# An antibody Fv against Vibrio PTS sugar transporter subunit IIA

Target sequence: MMGEYQTKQGVLVEIFQGQVRIAMGGLVVTDKVENIHAITINALDGSSSFYLAVDDSNALLFVEDLAELEAVAQVLGIEVEKG

Starting Fv, numbered sequentially along each chain: VH: QVQLLESGAELARPGASVKLSCKASGYTFTSYFIQWVRQRPGQGLEWIGAILPLRSFTRYSQKFKGKATLTADTSSSTASMQLSSLASEDSAVYYCARSDHPALYWGQGTSVTVSS VL: DIQMTQSPSSLSASLGGKVTITCKANQDVSNYLAWYQHKPGKGPRLLIYYASKLMSGISSRFSGSGSGRDYSFSISNLEPEDAATYYCLQDLNFLGTFGGGTKLEIK

The two are predicted to dock like this:
């Protein structure tokens, strides 16, 4: 399985044979696709923020909006977790 | 109604460890960071760390790396902080709080006293 | 870690007056800056979030402003119950830092 997606803010997500690479500016994070999670985190005023959570690096990588998080999740073959 | 109930007061000797707990209710436990904050006598608030229970993602102040260890148990909706190698300067009231970016709902605080 | 410098450390003011407290970060915190009121025996109370947004149920006598590294908090028309210690908190990327606090006395 191969795929890629780039967000409006320039976050590049690539998947090849179950390995995922996420690049944001100078930062690169990799993990197995089963260790990548698309999540929302709740905040004040009923708002939410959107992240790719990476288990092995303990990272939360910001995604600008829900539509982009959903697009990344589709490329990775995962569901968005809404808590 | 959001509630955070912290464990009871602790008395410990130097070099020991303690584990403080924070039981959450009234909301979806996994969807919010839980932060930990302390206040030593006569001092200001010190931010310790935070955990997102969904996947146990953690954040630590550099000062508390190696001192504090944060865990969360989603089956009991309980966040915990272990403090290791206790010294007298660790005597404080410790708070847990749910973060709504920023912290909004606070526990009642747990007193930790370290005495020789 | 981001460092927060809060000024002044203590302050005395008269009823009906106005006070202003500042926090300066050593890095841009992108308005992830909150102001808390803390009284002995109680947990901290959130007054202002995202630099300038007033929490629901909090008096409009409290206000916040600023951006980037420089943030201000004001209390107008001071009342006796405003005597407390006030803290800024930055929590950009869910990694927090409190300012050193400002103890406010009402004379």
């Amino acid at each position: 399985m191969m795929g890629e997606y780039q967000t409006k803010q320039g976050v590049l997500v690539e998947i090849f044979q179950g390995q995922v690479r996420i690049a944001m500016g100078g930062l690169v994070v990799t993990d197995k696709v089963e260790n990548i999670h698309a999540i929302t985190i709740n905040a004040l005023d009923g708002s939410s923020s959107f992240y790719l959570a990476v288990d092995d690096s303990n990272a939360l990588l910001f995604v600008e909006d829900l539509a982009e998080l959903e697009a990344v999740a589709q490329v990775l073959g995962i569901e968005v977790e809404k808590g | 109604q959001v509630q955070l109930l912290e464990s009871g007061a602790e008395l410990a000797r130097p070099g020991a460890s303690v584990k403080l707990s924070c039981k959450a209710s009234g909301y979806t436990f996994t969807s919010y960071f839980i932060q930990w904050v302390r206040q030593r006598p006569g001092q200001g608030l010190e931010w310790i760390g935070a955990i997102l229970p969904l996947r146990s993602f953690t954040r630590y102040s550099q000062k508390f790396k190696g001192k504090a260890t944060l865990t969360a148990d989603t089956s009991s909706s309980t966040a915990s902080m272990q403090l290791s190698s206790l010294a007298s300067e660790d005597s404080a009231v410790y708070y847990c709080a749910r973060s709504d970016h920023p912290a909004l709902y606070w526990g009642q605080g747990t007193s930790v006293t370290v005495s020789s | 870690d981001i460092q927060m410098t809060q000024s002044p450390s203590s302050l005395s003011a008269s009823l009906g007056g106005k006070v202003t407290i500042t926090c300066k970060a050593n890095q841009d915190v992108s308005n992830y800056l909150a102001w808390y009121q803390h009284k002995p025996g109680k947990g901290p109370r959130l007054l202002i979030y995202y630099a300038s947004k007033l929490m629901s149920g909090i008096s409009s006598r409290f206000s916040g402003s600023g951006s980037g590294r420089d943030y201000s908090f004001s209390i107008s028309n001071l009342e006796p119950e405003d005597a407390a210690t006030y803290y800024c908190l930055q929590d950009l990327n869910f990694l927090g830092t409190f300012g050193g606090g400002t103890k406010l006395e009402i004379k």

All structures and effects on binding are computed predictions, untested by experiment.

## The light chain and CDR-H3

Light-chain Phe94 rests against target Ile41 and Tyr51. What is your verdict on Phe94→Tyr: tighter, looser or the same binding?

About the same, by prediction. Tyrosine meets the same residues, so its hydroxyl seems to add little. The starting design remains the baseline.

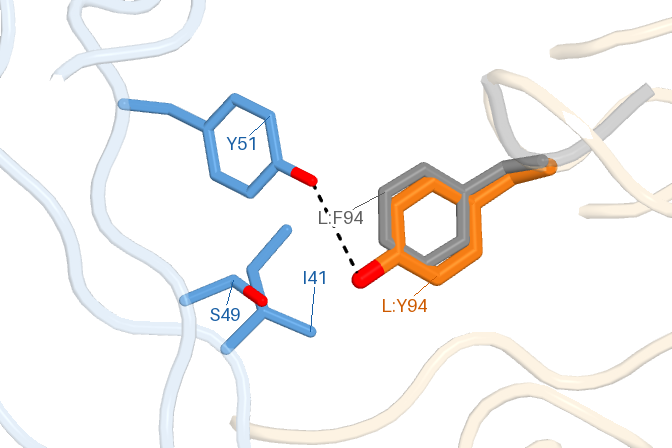
Light-chain Phe94→Tyr, with the old side chain gray, the new one orange, and target Ile41, Ser49 and Tyr51 blue. These views use one predicted model apiece and draw its polar contacts as dashes; the text follows the consensus of the predictions, so the two can differ.

Light-chain Tyr49, a framework residue, lies against target Leu44 and Asp45 and hydrogen-bonds to the latter. Would you expect Tyr49→Trp to push affinity up or down?

Predicted affinity goes down, and tyrosine stays. No reliable pose emerges, but the bulkier indole may be unable to reproduce the hydroxyl's bond.

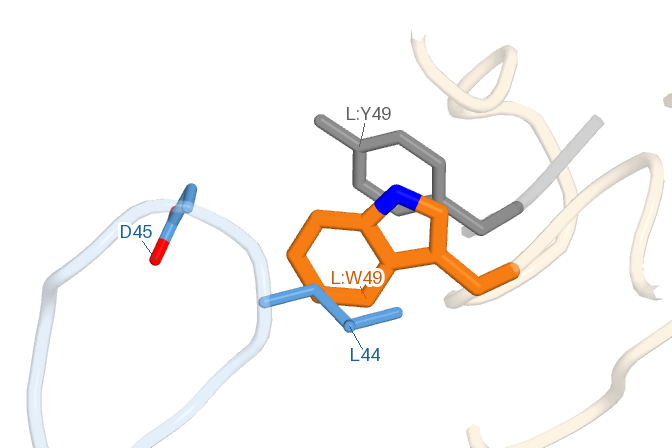
Light-chain Tyr49→Trp beside target Leu44 and Asp45.

Heavy-chain His101, in CDR-H3, only grazes target Ala43. Does His101→Leu make this a weaker binder?

Yes, it is predicted to be weaker, and the baseline stands. The variant cannot be placed with confidence; perhaps this site disfavors a purely nonpolar side chain.

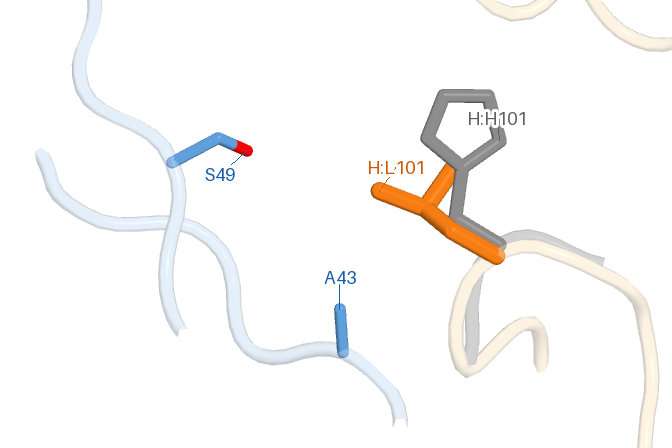
Heavy-chain His101→Leu laid onto the earlier pose, with target Ala43 and Ser49.

The next trial pairs heavy-chain His101→Gln, near target Ala43, with light-chain Phe94→Leu, replacing the ring against target Ile41 and Tyr51. Is binding tighter, looser or the same?

Modeled binding is tighter, and both mutations enter the baseline. Gln101 hydrogen-bonds to target Ser49 and Tyr51, while Leu94 keeps only the Tyr51 contact. Heavy-chain Tyr32 also gains a hydrogen bond to target Asn42, and heavy-chain Arg59 settles against target Leu60. An amide plausibly suits the target's hydroxyls, but neither mutation is tested alone, so the credit belongs to the pair.

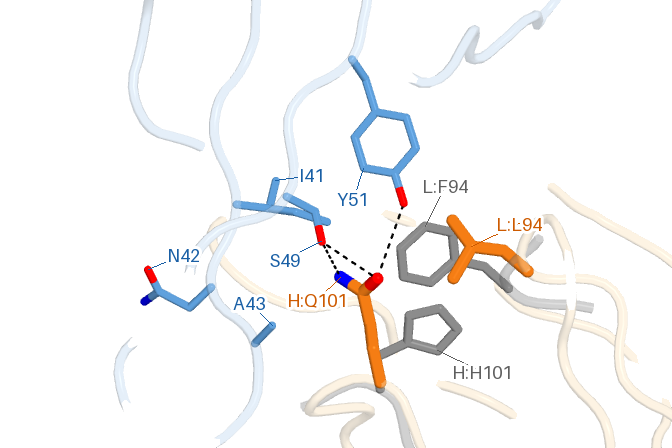
Heavy-chain His101→Gln and light-chain Phe94→Leu among target Ile41, Asn42, Ala43, Ser49 and Tyr51.

## Around the heavy-chain loops

Heavy-chain Arg59, in CDR-H2, hydrogen-bonds to the backbone of target Asn58 and Leu60 and leans on that leucine. In your view, does Arg59→Met move affinity up or down?

Far down, in the prediction, so arginine stays. There is no dependable pose, but methionine lacks side-chain hydrogen-bond donors, which probably matters beside exposed backbone.

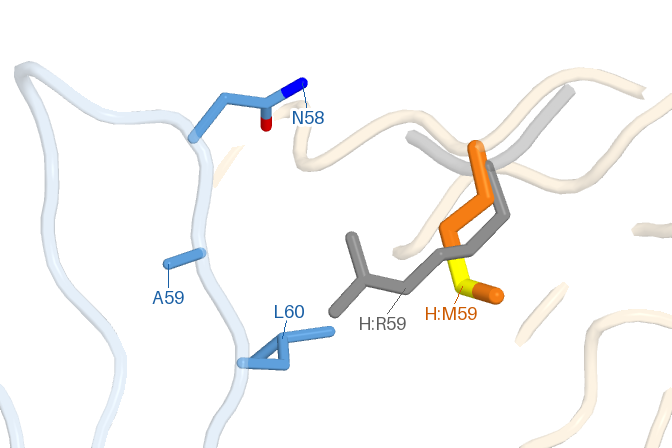
Heavy-chain Arg59→Met laid onto the earlier pose, with target Asn58, Ala59 and Leu60.

Heavy-chain Tyr32, in CDR-H1, touches and hydrogen-bonds to target Asn42, while light-chain Leu94 meets target Tyr51. Do Tyr32→Asn and Leu94→Phe together weaken binding?

Yes, computed binding is much weaker, and neither is kept. The pose is uncertain. Losing the tyrosine's reach and ring is a plausible cause, though this trial cannot separate the mutations.

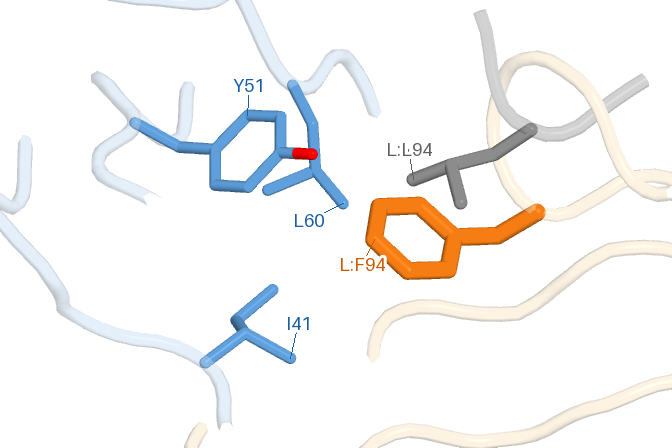
Light-chain Leu94→Phe with target Ile41, Tyr51 and Leu60.

Heavy-chain Ala103, in CDR-H3, makes no lasting contact with the target. How would you call Ala103→Pro: tighter, looser or the same?

Tighter, by prediction, and proline joins the baseline. It makes no lasting contact either, but heavy-chain Gln101 gains a hydrogen bond to the backbone of target Asn42. Proline restricts backbone motion and may hold the loop in a useful shape.

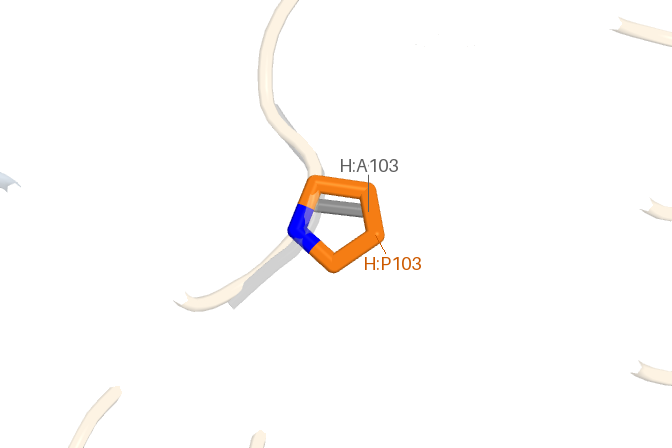
Heavy-chain Ala103→Pro, with no target residue close enough to draw.

Heavy-chain Phe57, in CDR-H2, lies across target Ala53, Val54, Asp55, Asn58 and Leu60. Which way do you think Phe57→Tyr moves affinity?

Predicted affinity goes up, and the mutation is carried forward. The ring still meets target Ala53, Asp55 and Leu60, and the tyrosine hydrogen-bonds to Asp55. Pairing a hydroxyl with this acidic residue seems to outweigh the lost packing, including that between heavy-chain Arg59 and target Leu60.

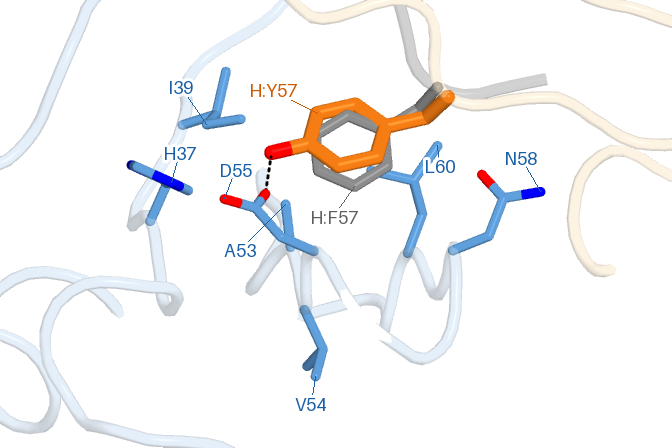
Heavy-chain Phe57→Tyr with nearby target residues, including Ala53, Asp55 and Leu60.

Heavy-chain Tyr57 now bonds to target Asp55, and heavy-chain Gln101 to target Asn42, Ser49 and Tyr51. Does combining Tyr57→Phe with Gln101→Gly make a weaker binder?

Yes, a far weaker one in the model, and the baseline holds. The pose shifts: Phe57 meets target His37, Ile39 and Ala53, while Gly101 only brushes target Asn42. Heavy-chain Phe33 and Leu52 find new contacts, but heavy-chain Ser31 and Tyr32 lose their hydrogen bonds to the target. Together, the replaced polar side chains probably help hold the Fv in register.

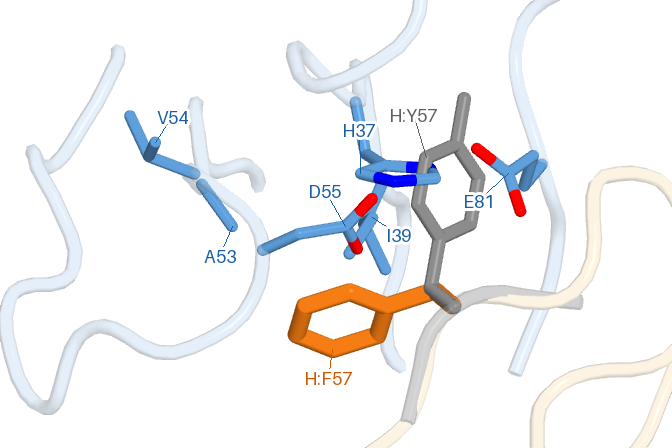
Heavy-chain Tyr57→Phe, with the old binder laid onto the new pose near target His37, Ile39, Ala53 and Asp55.

Heavy-chain Tyr32 still rests on target Asn42 and hydrogen-bonds to it. What is your verdict on Tyr32→Leu alone: tighter, looser or the same?

Binding is predicted to be far looser, so tyrosine stays. No trustworthy pose results. Alongside the asparagine trial, this suggests that the site wants ring and hydroxyl together.

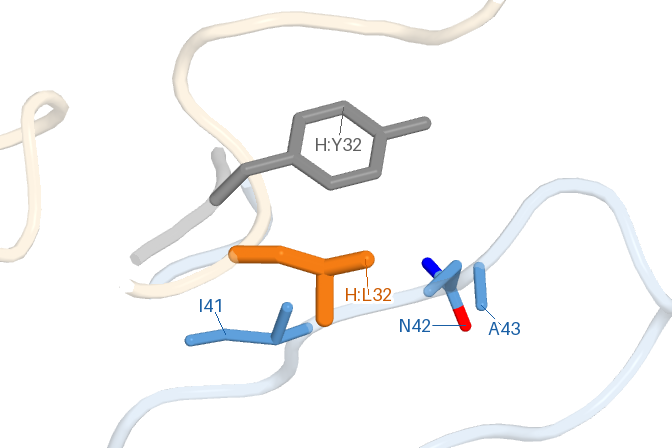
Heavy-chain Tyr32→Leu beside target Ile41, Asn42 and Ala43.

## CDR-H2 along target Asn58 to Leu60

Heavy-chain Thr58 hydrogen-bonds to target Asn58 through both backbone and side chain. Would you say Thr58→Ala raises or lowers affinity?

It lowers the expected affinity and is dropped. Alanine scarcely reaches target Asn58, and heavy-chain Arg59 loses its bond to the backbone of target Leu60. The threonine hydroxyl may therefore also position its neighbor.

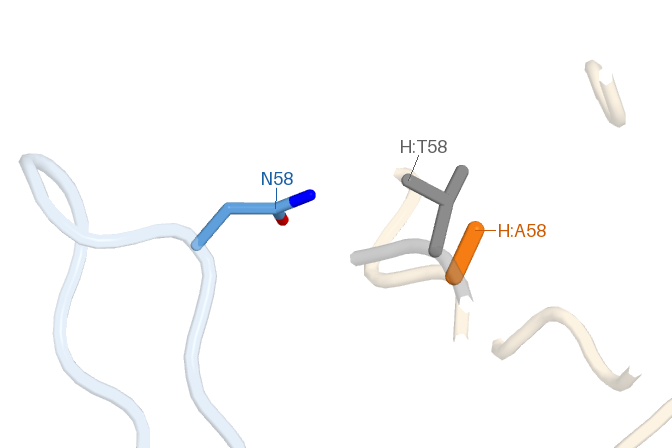
Heavy-chain Thr58→Ala beside target Asn58.

In the current baseline, heavy-chain Arg59 hydrogen-bonds to the backbone of target Leu60. Does Arg59→Ser weaken binding?

Yes, predicted binding is weaker, and arginine remains. Serine has no stable target contact, and heavy-chain Tyr57 loses its packing against target Asp55. Although serine can donate a hydrogen bond, it is probably too short here.

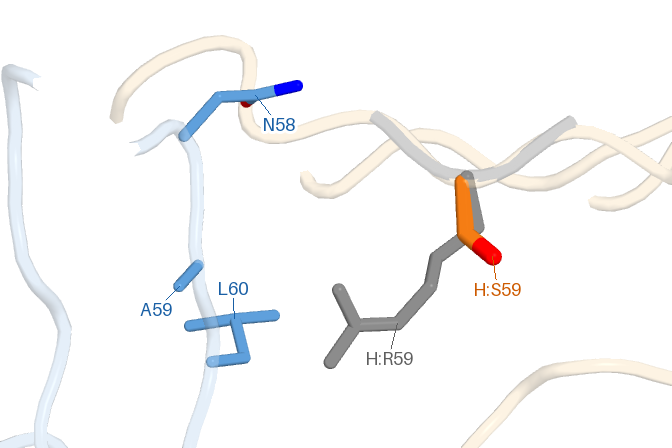
Heavy-chain Arg59→Ser with target Asn58, Ala59 and Leu60.

Heavy-chain Arg59→Leu replaces the same partner of target Leu60 with a branched hydrocarbon. Tighter, looser or the same?

Much looser, as modeled, leaving the baseline unchanged. Leucine finds no consistent contact, and heavy-chain Gln101 loses its bond to the backbone of target Asn42. As with methionine, nonpolar bulk appears a poor substitute for a donor.

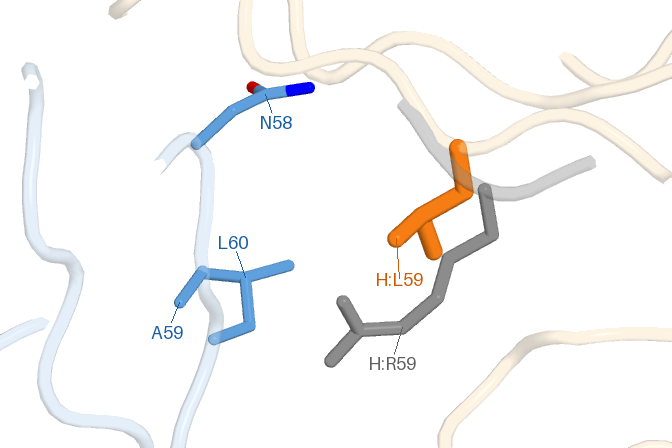
Heavy-chain Arg59→Leu with target Asn58, Ala59 and Leu60.

Another trial combines heavy-chain Arg59→Tyr, at that same backbone contact, with light-chain Tyr32→Gly, removing a CDR-L1 ring that skims target Phe62. Do you expect affinity to go up or down?

Down, by prediction, and neither mutation is kept. Tyr59 preserves the backbone bond and nestles against target Leu60, while Gly32 makes no lasting contact. Packing grows elsewhere, but heavy-chain Thr58 loses its side-chain bond to target Asn58. That loss may contribute, and either mutation could be responsible.

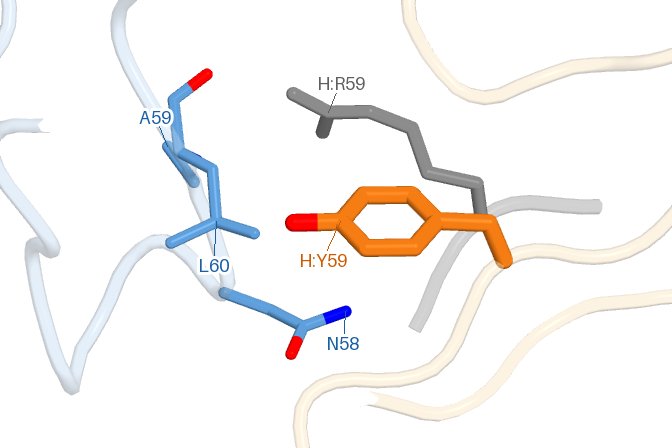
Heavy-chain Arg59→Tyr with target Asn58, Ala59 and Leu60.

Heavy-chain Ser56 makes only glancing contact with target Asn58. Does Ser56→Thr make this a weaker binder?

Yes, computed binding is weaker, and serine stays. Threonine touches target Asn58 just as lightly, while heavy-chain Tyr57 loses its packing against target Asp55. The added methyl may nudge the loop, though the residue's own contacts do not explain the result.

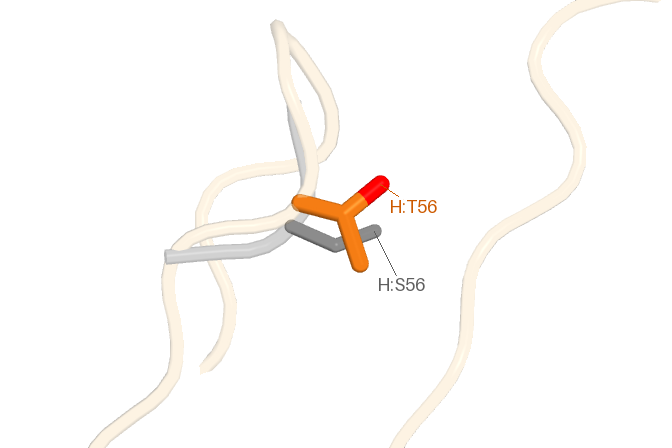
Heavy-chain Ser56→Thr, with no target residue close enough to draw.

## The interface as a whole

The best design carries heavy-chain Phe57→Tyr, His101→Gln and Ala103→Pro with light-chain Phe94→Leu. It is predicted to bind far better than the start, through a confidently modeled interface.

Its sequence: VH: QVQLLESGAELARPGASVKLSCKASGYTFTSYFIQWVRQRPGQGLEWIGAILPLRSYTRYSQKFKGKATLTADTSSSTASMQLSSLASEDSAVYYCARSDQPPLYWGQGTSVTVSS VL: DIQMTQSPSSLSASLGGKVTITCKANQDVSNYLAWYQHKPGKGPRLLIYYASKLMSGISSRFSGSGSGRDYSFSISNLEPEDAATYYCLQDLNLLGTFGGGTKLEIK

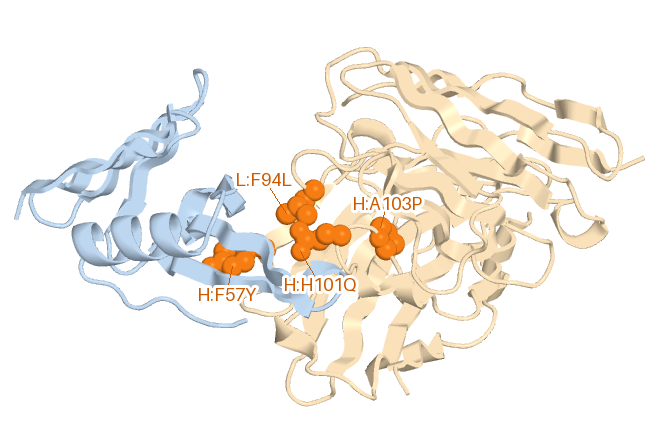
The final complex, with the target pale blue, the binder pale orange and side chains that differ from the start as orange spheres.

The predictions favor a binder that covers the target's strands with nonpolar side chains and secures them with hydrogen bonds. Heavy-chain Phe33, Leu52 and Leu54 cover target Ile39, Ile41, Tyr51 and Leu60. Heavy-chain Ser31 and Asp100 pair backbone to backbone with target Asn42 and Leu44, and heavy-chain Arg55 forms a salt bridge with target Glu81. None of these binder positions is varied in the trials.

Among the tested heavy-chain positions, the predictions favor Tyr32 for target Asn42, Tyr57 for target Asp55, Thr58 for target Asn58, and the long donor Arg59 for the backbone of target Leu60. Heavy-chain Gln101, facing target Ser49 and Tyr51, is favored together with light-chain Leu94, and light-chain Tyr49 suits target Leu44 and Asp45. Heavy-chain Pro103 and Ser56 are preferred too, perhaps for loop shape.

They disfavor replacing these hydrogen-bonding side chains with short or purely nonpolar ones, and adding bulk at light-chain position 49 or heavy-chain position 56.